Mutating a nanobody against a TfoX N-terminal domain protein

Our target was a TfoX N-terminal domain-containing protein from Bacteroidota, possibly one domain of a longer chain. The site was mostly helical, with several glutamates among hydrophobic and other polar side chains.

The target sequence: MAYDEDLEKRLDAALNVFQKSISNYLSKKKMFGGLAIMYKGKMTVGIVKNDLMVRVVEGKMKDILKMDSVRPMDFTNRPLKEFIYVSSDGFKTEEELQNWIELGIEHAQNKLKQ

The starting nanobody: EVQLVESGGGLVQPGGSLRLSCAASGFTGNGLPVIHWVRRAPGKGEELVARINTFRGDTYYADSVKGRFTISADISKNTAYLQMNSLRVEDTAVYYCARGGGSFRIRGGLTPIDHWGQGTLVTVSS

The two are predicted to dock like this:
Amino acid sequence: MAYDEDLEKRLDAALNVFQKSISNYLSKKKMFGGLAIMYKGKMTVGIVKNDLMVRVVEGKMKDILKMDSVRPMDFTNRPLKEFIYVSSDGFKTEEELQNWIELGIEHAQNKLKQ
Amino acid sequence: EVQLVESGGGLVQPGGSLRLSCAASGFTGNGLPVIHWVRRAPGKGEELVARINTFRGDTYYADSVKGRFTISADISKNTAYLQMNSLRVEDTAVYYCARGGGSFRIRGGLTPIDHWGQGTLVTVSS
């Protein structure tokens, strides 16, 4: 298996907490090696193995990167600005998971206005 | 530049109503992810009056204002509102809107604040 299927179930349930003006534009995209939640075609959060992958607006990255469960995404010669991985210690509760999804949606909303 | 600007304060008699506005400008996209109304009365510290999460629509109200105040937000206008009804003398305060940095809960029950408005004075007096 390429990603945590129990975390996928948690994501599916968490998507139900958002009001219709948000949830009407959320979709799931499965792919080899991962899973992504899309908002109006922009990636918000995803699952890679047992980790959550989150897009975060640049202005929040400094504070977010101070958290013990967070590391920057670096799969090129330099870190991707606005991408992080979150280990399971950072989303133990459903409230924490919901908060990460909200950061991802905020990022997508910002990109759609650019 | 990034700004939060409150308006709608003034002098009103007990039992009256006021509507406060908080306009967010200079933000790209959603300027109002989580919005707080905080008040500071003479001789008292800051009190969280109301909060709205604009992703979920969840609201919070202090016990002192429940049933009398209503928080709302219009994301398309990047503006949040506080409708204050049945005003009392003890509601006299400077009211600030404050923008939370996302929906992260911190210890102590508040999200981190990344921007504050300058405040608008509400005076309730006969």
């Amino acid at each position: 298996m390429a990603y945590d299927e129990d975390l996928e179930k948690r994501l599916d349930a968490a998507l139900n907490v958002f009001q219709k003006s948000i949830s009407n534009y959320l979709s799931k995209k499965k792919m080899f090696g991962g899973l992504a939640i899309m908002y109006k075609g922009k990636m918000t959060v995803g699952i890679v193995k047992n980790d959550l992958m989150v897009r975060v607006v640049e202005g929040k990255m400094k504070d977010i990167l101070k958290m013990d469960s967070v590391r920057p995404m670096d799969f090129t010669n330099r870190p991707l600005k606005e991408f992080i991985y979150v280990s399971s210690d950072g989303f133990k509760t459903e409230e924490e998971l919901q908060n990460w999804i909200e950061l991802g949606i905020e990022h997508a909303q910002n990109k759609l206005k650019q | 530049e990034v700004q939060l600007v409150e308006s709608g304060g003034g002098l009103v008699q007990p039992g009256g109503s006021l509507r406060l506005s908080c306009a967010a400008s200079g933000f790209t996209g959603n300027g109002l992810p989580v919005i707080h109304w905080v008040r500071r009365a003479p001789g008292k510290g800051e009190e969280l009056v109301a909060r709205i999460n604009t992703f979920r629509g969840d609201t919070y109200y202090a016990d002192s204002v429940k049933g009398r105040f209503t928080i709302s937000a219009d994301i398309s206008k990047n503006t949040a509102y506080l409708q204050m009804n049945s005003l009392r003398v003890e509601d006299t305060a400077v009211y600030y809107c404050a923008r939370g940095g996302g929906s992260f809960r911190i210890r102590g029950g508040l999200t981190p604040i990344d921007h504050w408005g300058q405040g608008t004075l509400v005076t309730v007096s006969s």

Every structure and outcome here was a computed prediction, not a laboratory measurement. Residues are numbered sequentially along each chain, without an antibody scheme. Each step mutated the best nanobody so far, which I'll call the template.

We began with Gly57 to Ser in CDR2, plus Gly101 to His and Gly102 to Glu in CDR3. These glycines only grazed the target, Gly57 at Gln19 and the others around Lys60. Applied to the template, the mutations were predicted to disfavor binding. No reliable pose emerged, so contacts could not explain why.

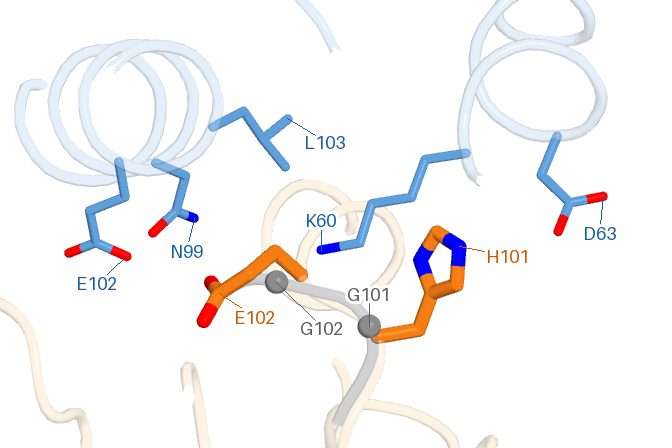
Gly101 to His and Gly102 to Glu near target Lys60 and Leu103, with old side chains gray, new ones orange and target residues blue. Throughout, dashed lines are the polar contacts of just the one model drawn; the description keeps to bonds found in a majority of the models.

Step two paired Gly57 to His, beside target Gln19, with Phe104 to Glu, replacing a ring that rested on target Met67 and Trp100. Predicted affinity declined. The placement was uncertain, but a carboxylate would plausibly suit that hydrophobic patch poorly.

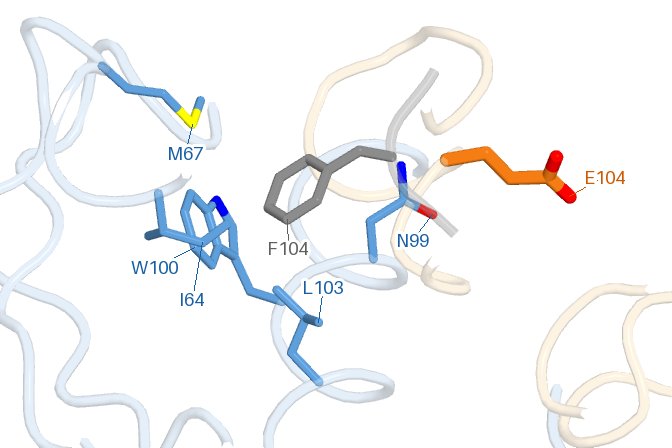
Phe104 to Glu, overlaid on the earlier pose near target Met67 and Trp100.

Step three combined Val34 to Tyr in CDR1 with Gly101 to Ile and Pro112 to Gly in CDR3. Gly101 had brushed target Lys60, while the others had no lasting contact. Modelled binding improved, and this became the template. In a shifted pose, Tyr34 hydrogen-bonded to target Glu95 and Asn99, Ile101 lay against target Glu102, Leu103 and Glu106, and Gly112 found no steady partner. The larger side chains probably filled unused space, outweighing losses such as the salt bridge from binder Arg99 to target Glu106.

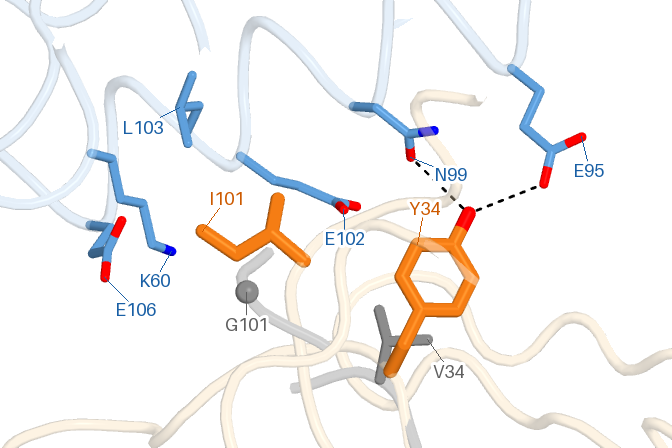
Gly101 to Ile and Val34 to Tyr near target Glu95, Asn99 and Leu103, with the old binder overlaid on the new pose.

Step four made Tyr34 to Val and Ile101 to Gly, removing those hydrogen-bonding and packing side chains while keeping Gly112. All told, the variant was expected to bind far more weakly. It had no dependable pose, suggesting that the previous gain needed Tyr34, Ile101 or both.

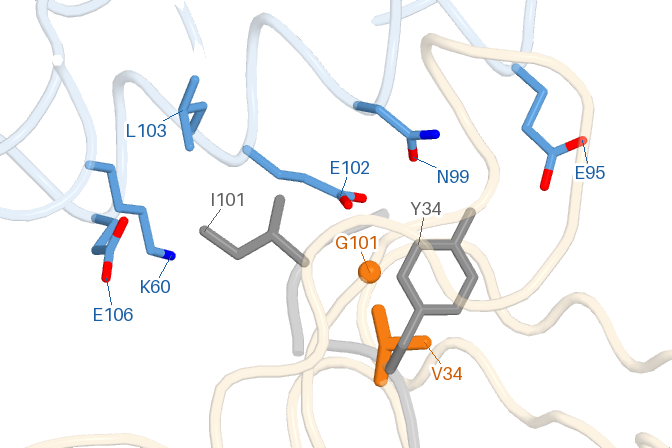
Ile101 to Gly and Tyr34 to Val, overlaid on the earlier pose near target Asn99 and Leu103.

Step five was Arg56 to Asn with Ile106 to Pro. Arg56, in CDR2, had lain along target Val17 and Phe18, hydrogen-bonded to target Gln98 and formed a salt bridge with target Glu102; Ile106 had touched target Met67. Relative to the template, computed binding deteriorated sharply. No clear arrangement emerged. Asparagine lacks arginine's reach and charge, though proline may also have distorted CDR3.

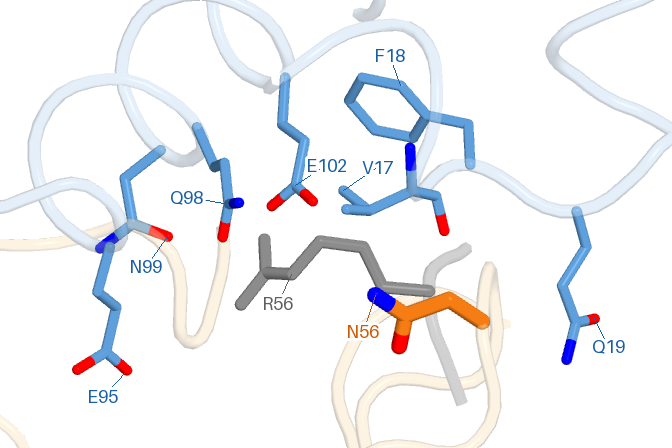
Arg56 to Asn, overlaid on the earlier pose near target Phe18, Gln98 and Glu102.

Step six took Thr28 to Tyr, where threonine met target Lys113, and Gly57 to Lys, beside target Gln19. The pair strongly disfavored predicted binding, and the nanobody could not be placed reliably. Every replacement of Gly57 had accompanied a decline, perhaps because the loop needed its flexibility, but none was tested alone.

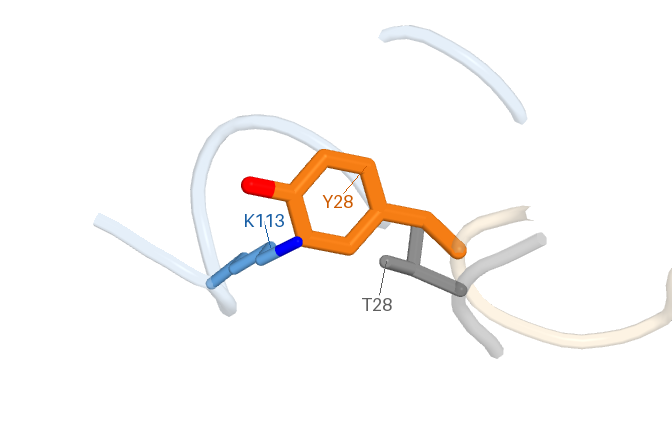
Thr28 to Tyr, overlaid on the earlier pose near target Lys113.

Step seven changed Leu32 to Tyr and Pro33 to Arg, CDR1 residues that leaned on target Glu106 and Glu102, respectively. Computed affinity fell far below the template's, with no trustworthy pose. Arginine might seem suited to these acidic neighbors, but the added bulk or the loss of proline's rigidity may have mattered more.

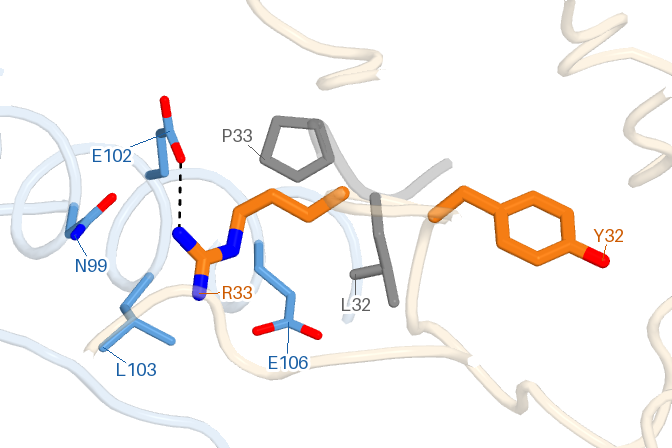
Pro33 to Arg and Leu32 to Tyr near target Glu102 and Glu106.

Step eight brought Phe55 to Val, Arg56 to Tyr and Phe104 to Gln. Phe55 had nestled among target Phe18, Ile22, Glu102 and Ile105, Arg56 held its salt bridge, and Phe104 covered target Met67, Asn99 and Trp100. Modelled binding worsened greatly. The geometry was unresolved, but stripping two hydrophobic contacts and a charge pair together was probably too costly.

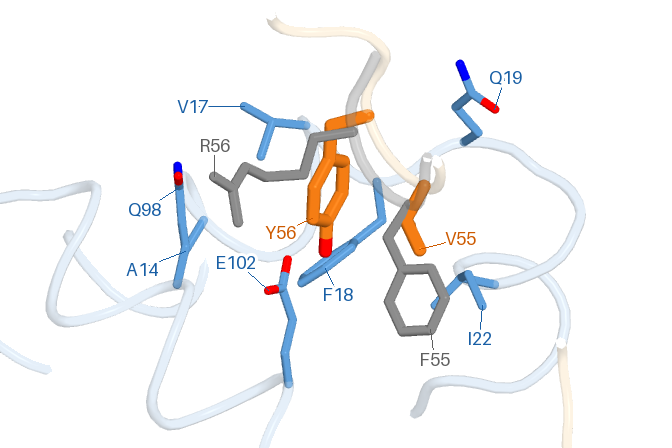
Arg56 to Tyr and Phe55 to Val, overlaid on the earlier pose near target Phe18, Ile22 and Glu102.

Step nine tried Arg56 to Thr, Ile101 to Thr and Phe104 to Ile, whose target partners included Glu102, Leu103 and Trp100, respectively. Overall, this variant was predicted to bind much more weakly. It found no convincing pose, and lost charge, reduced hydrophobicity or the missing ring could each have contributed.

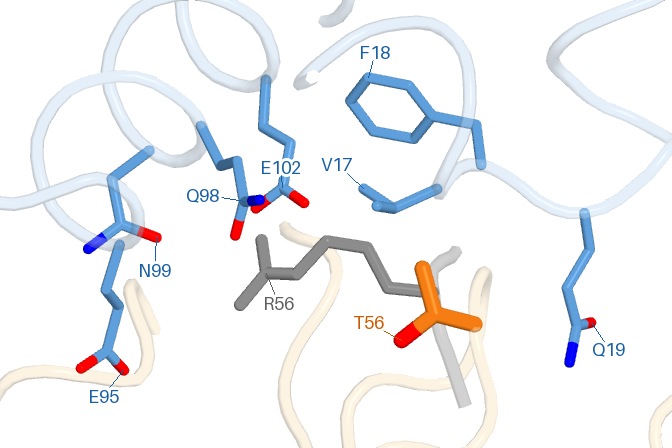
Arg56 to Thr, overlaid on the earlier pose near target Phe18, Gln98 and Glu102.

Step ten joined Asn53 to Ser with Arg107 to His. Asn53 had hydrogen-bonded to target Glu102, whereas Arg107 had no regular partner. Against the template, expected binding deteriorated badly, and the pose became uncertain. Serine may have been too short for that bond, although an indirect role for Arg107 remained possible.

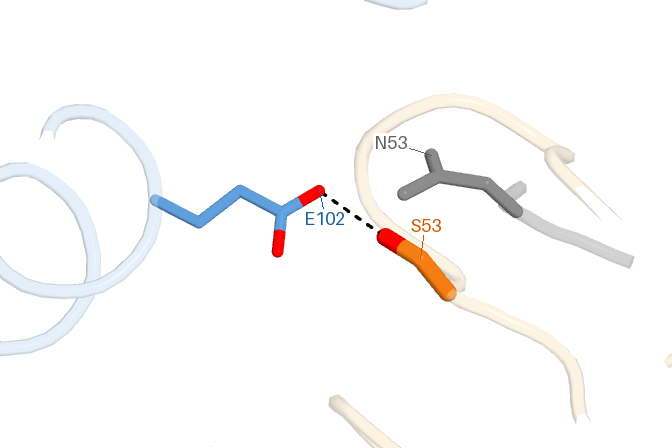
Asn53 to Ser near target Glu102.

Step eleven was Phe55 to Tyr, in the patch around target Phe18, and Gly102 to Ala, where glycine skimmed target Asn99. On the template, these mutations disfavored computed binding. Tyr55 kept the ring's contacts and added a hydrogen bond to target Gln109, but binder Tyr34 and Arg56 lost their hydrogen bonds, and Ala102 had no steady contact. The new bond apparently did not repay those losses.

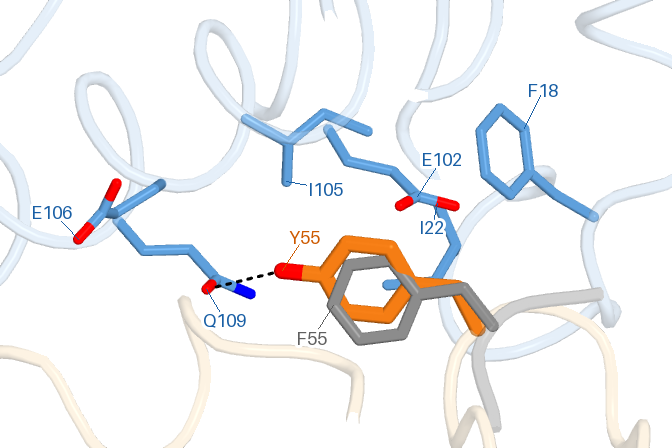
Phe55 to Tyr near target Phe18, Ile105 and Gln109.

Step twelve repeated Phe55 to Tyr alongside Thr54 to Ala and Ile101 to Asp. Thr54 had lightly touched target Gln19, and Ile101 had rested against target Glu102, Leu103 and Glu106. Predicted affinity dropped steeply. There was no reliable structure to inspect, but an aspartate beside those glutamates would likely be repelled.

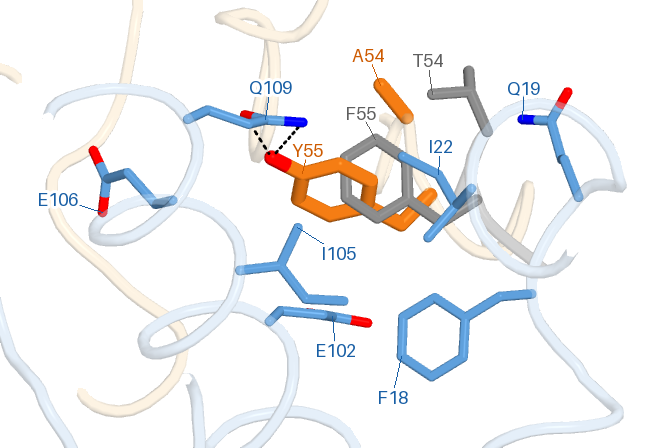
Phe55 to Tyr and Thr54 to Ala near target Phe18, Gln19 and Ile105.

Step thirteen made Ser103 to Leu and Ile106 to Arg in CDR3. The serine had just reached target Asn99, and the isoleucine had contacted target Met67. Modelled binding improved, and both mutations entered the template. The binder's new Leu103 settled against the target's Trp100 and Leu103, while Arg106 made no lasting contact. Binder Arg56 gained a backbone hydrogen bond with target Gln19, and Ile101 left the target glutamates. Added hydrophobic packing was a plausible cause, though neither mutation was isolated.

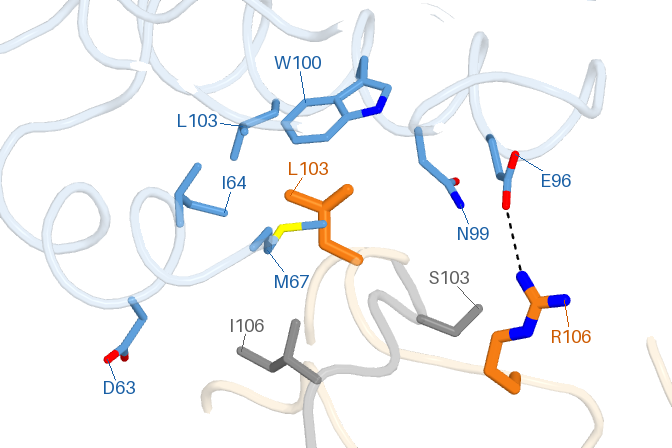
Ser103 to Leu and Ile106 to Arg near target Met67, Trp100 and Leu103.

Step fourteen changed Phe104 to Gly and Arg105 to Gly. The ring now sat on target Ile64 and Met67, while the arginine grazed target Glu95. Altogether, the variant was expected to bind far more weakly. It lacked a clear pose; adjacent glycines probably both removed packing and loosened the loop.

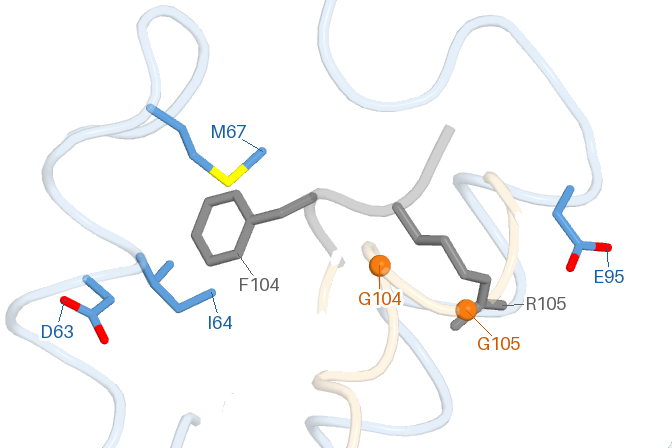
Phe104 to Gly and Arg105 to Gly near target Ile64, Met67 and Glu95.

Step fifteen combined Phe55 to Tyr, Ile101 to Tyr and Gly102 to Pro, at positions then touching the target's Phe18 patch, Lys60 and, faintly, Asn99. Relative to the template, predicted binding deteriorated greatly. Tyr55 kept its packing, Tyr101 hydrogen-bonded to target Lys60, and Pro102 pressed against target Asn99. However, binder Thr28, Asn30 and Leu32 lost contacts, and binder Arg99 approached the like-charged target Lys60. Local gains seemed to come at a cost elsewhere.

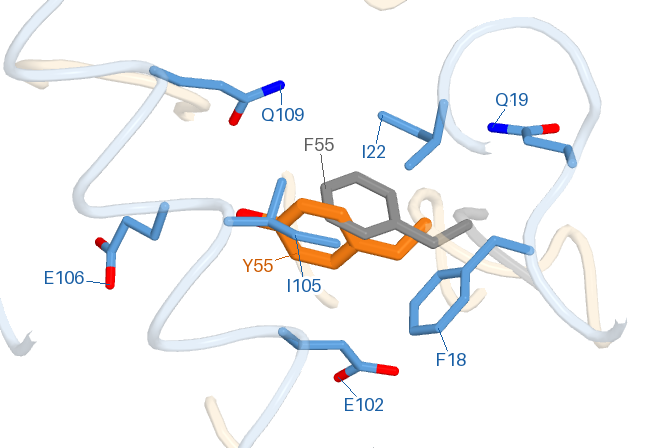
Phe55 to Tyr near target Phe18, Ile22 and Ile105.

Step sixteen paired Tyr34 to Val with Phe104 to Arg. The tyrosine had bonded to target Glu95 and Asn99, and the phenylalanine had covered target Ile64 and Met67. These mutations heavily disfavored modelled binding. With no settled pose, I can only infer that valine lost the polar contacts and arginine suited the hydrophobic patch poorly.

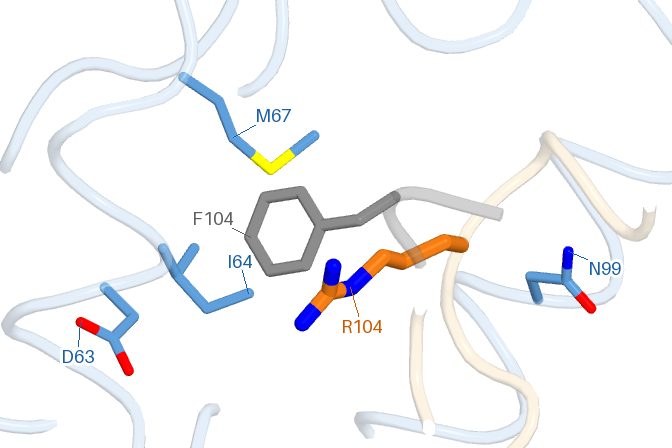
Phe104 to Arg, overlaid on the earlier pose near target Ile64 and Met67.

Step seventeen tried Asp58 to Ser, at a CDR2 position without a steady partner, and Gly102 to Pro, beside target Asn99. Computed affinity improved, making this the template. The pose shifted, and Pro102 formed a backbone hydrogen bond to target Asn99. Binder Tyr34 engaged target Glu102 and binder Thr28 reached target Asn110, although binder Asn30 and Leu32 lost contacts. Proline may have stiffened the loop usefully, while Ser58, still without a partner, removed a negative charge from a binder facing an acidic site. Proline's showing in step fifteen therefore probably depended on its companions.

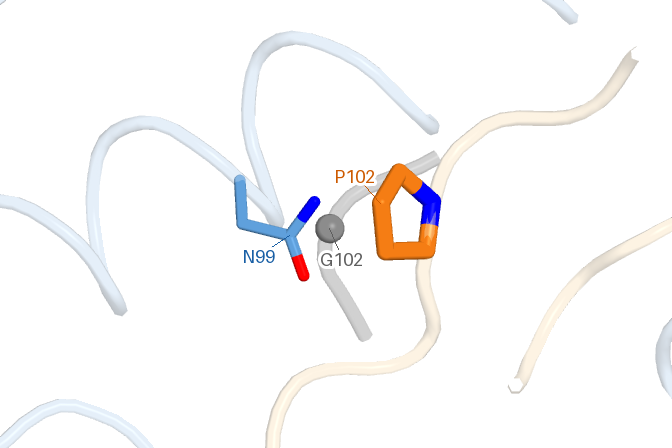
Gly102 to Pro near target Asn99.

Step eighteen made Thr28 to Gln, Asn53 to Lys and Leu103 to Ile. Thr28 had touched target Asn110 and Lys113, Asn53 had bonded to target Glu102, and binder Leu103 had met target Ile64. All told, the variant was predicted to bind far more weakly. In a shifted pose, Gln28 retained only target Lys113, Lys53 formed a salt bridge with target Glu102, and Ile103 touched target Ile64 and Met67. These reasonable-looking contacts did not explain so large a decline.

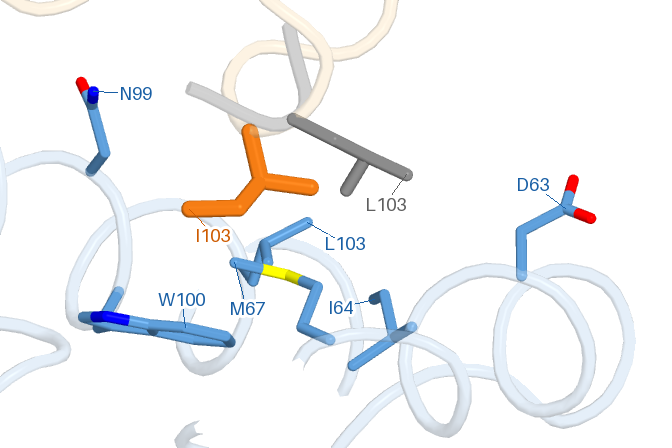
Binder Leu103 to Ile near target Ile64, Met67 and Trp100.

The best design was therefore the template from step seventeen, with a confidently modelled interface and far better predicted binding than the start. It carried Val34 to Tyr, Asp58 to Ser, Gly101 to Ile, Gly102 to Pro, Ser103 to Leu, Ile106 to Arg and Pro112 to Gly.

Its sequence: EVQLVESGGGLVQPGGSLRLSCAASGFTGNGLPYIHWVRRAPGKGEELVARINTFRGSTYYADSVKGRFTISADISKNTAYLQMNSLRVEDTAVYYCARGIPLFRRRGGLTGIDHWGQGTLVTVSS

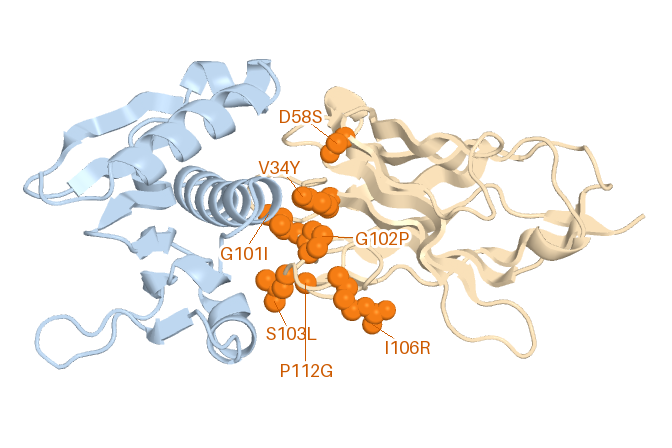
The final complex, with the target pale blue, the binder pale orange and side chains that differ from the start as orange spheres.

So what did this target want? The predictions favored phenylalanine at two binder positions: Phe55 against target Phe18 and Ile105, with its backbone bonded to target Gln19, and Phe104 against target Met67 and Trp100. They favored surrounding target Glu102 with hydrogen bonds from binder Tyr34 and Asn53 and a salt bridge from the long side chain of Arg56. In CDR3 they preferred hydrophobic Ile101 and Leu103 flanking Pro102, while in CDR1 the small Thr28 rested on target Asn110 and Lys113.

The predictions went against variants that replaced binder Asn53, Phe55, Arg56, Gly57 or Phe104, enlarged positions 32 and 33, or put an acid at 101 or 102. Because mutations always came in groups, those preferences belonged to combinations more surely than to single residues. And an extra hydrogen bond or salt bridge was no guarantee of better predicted binding when the rest of the interface moved.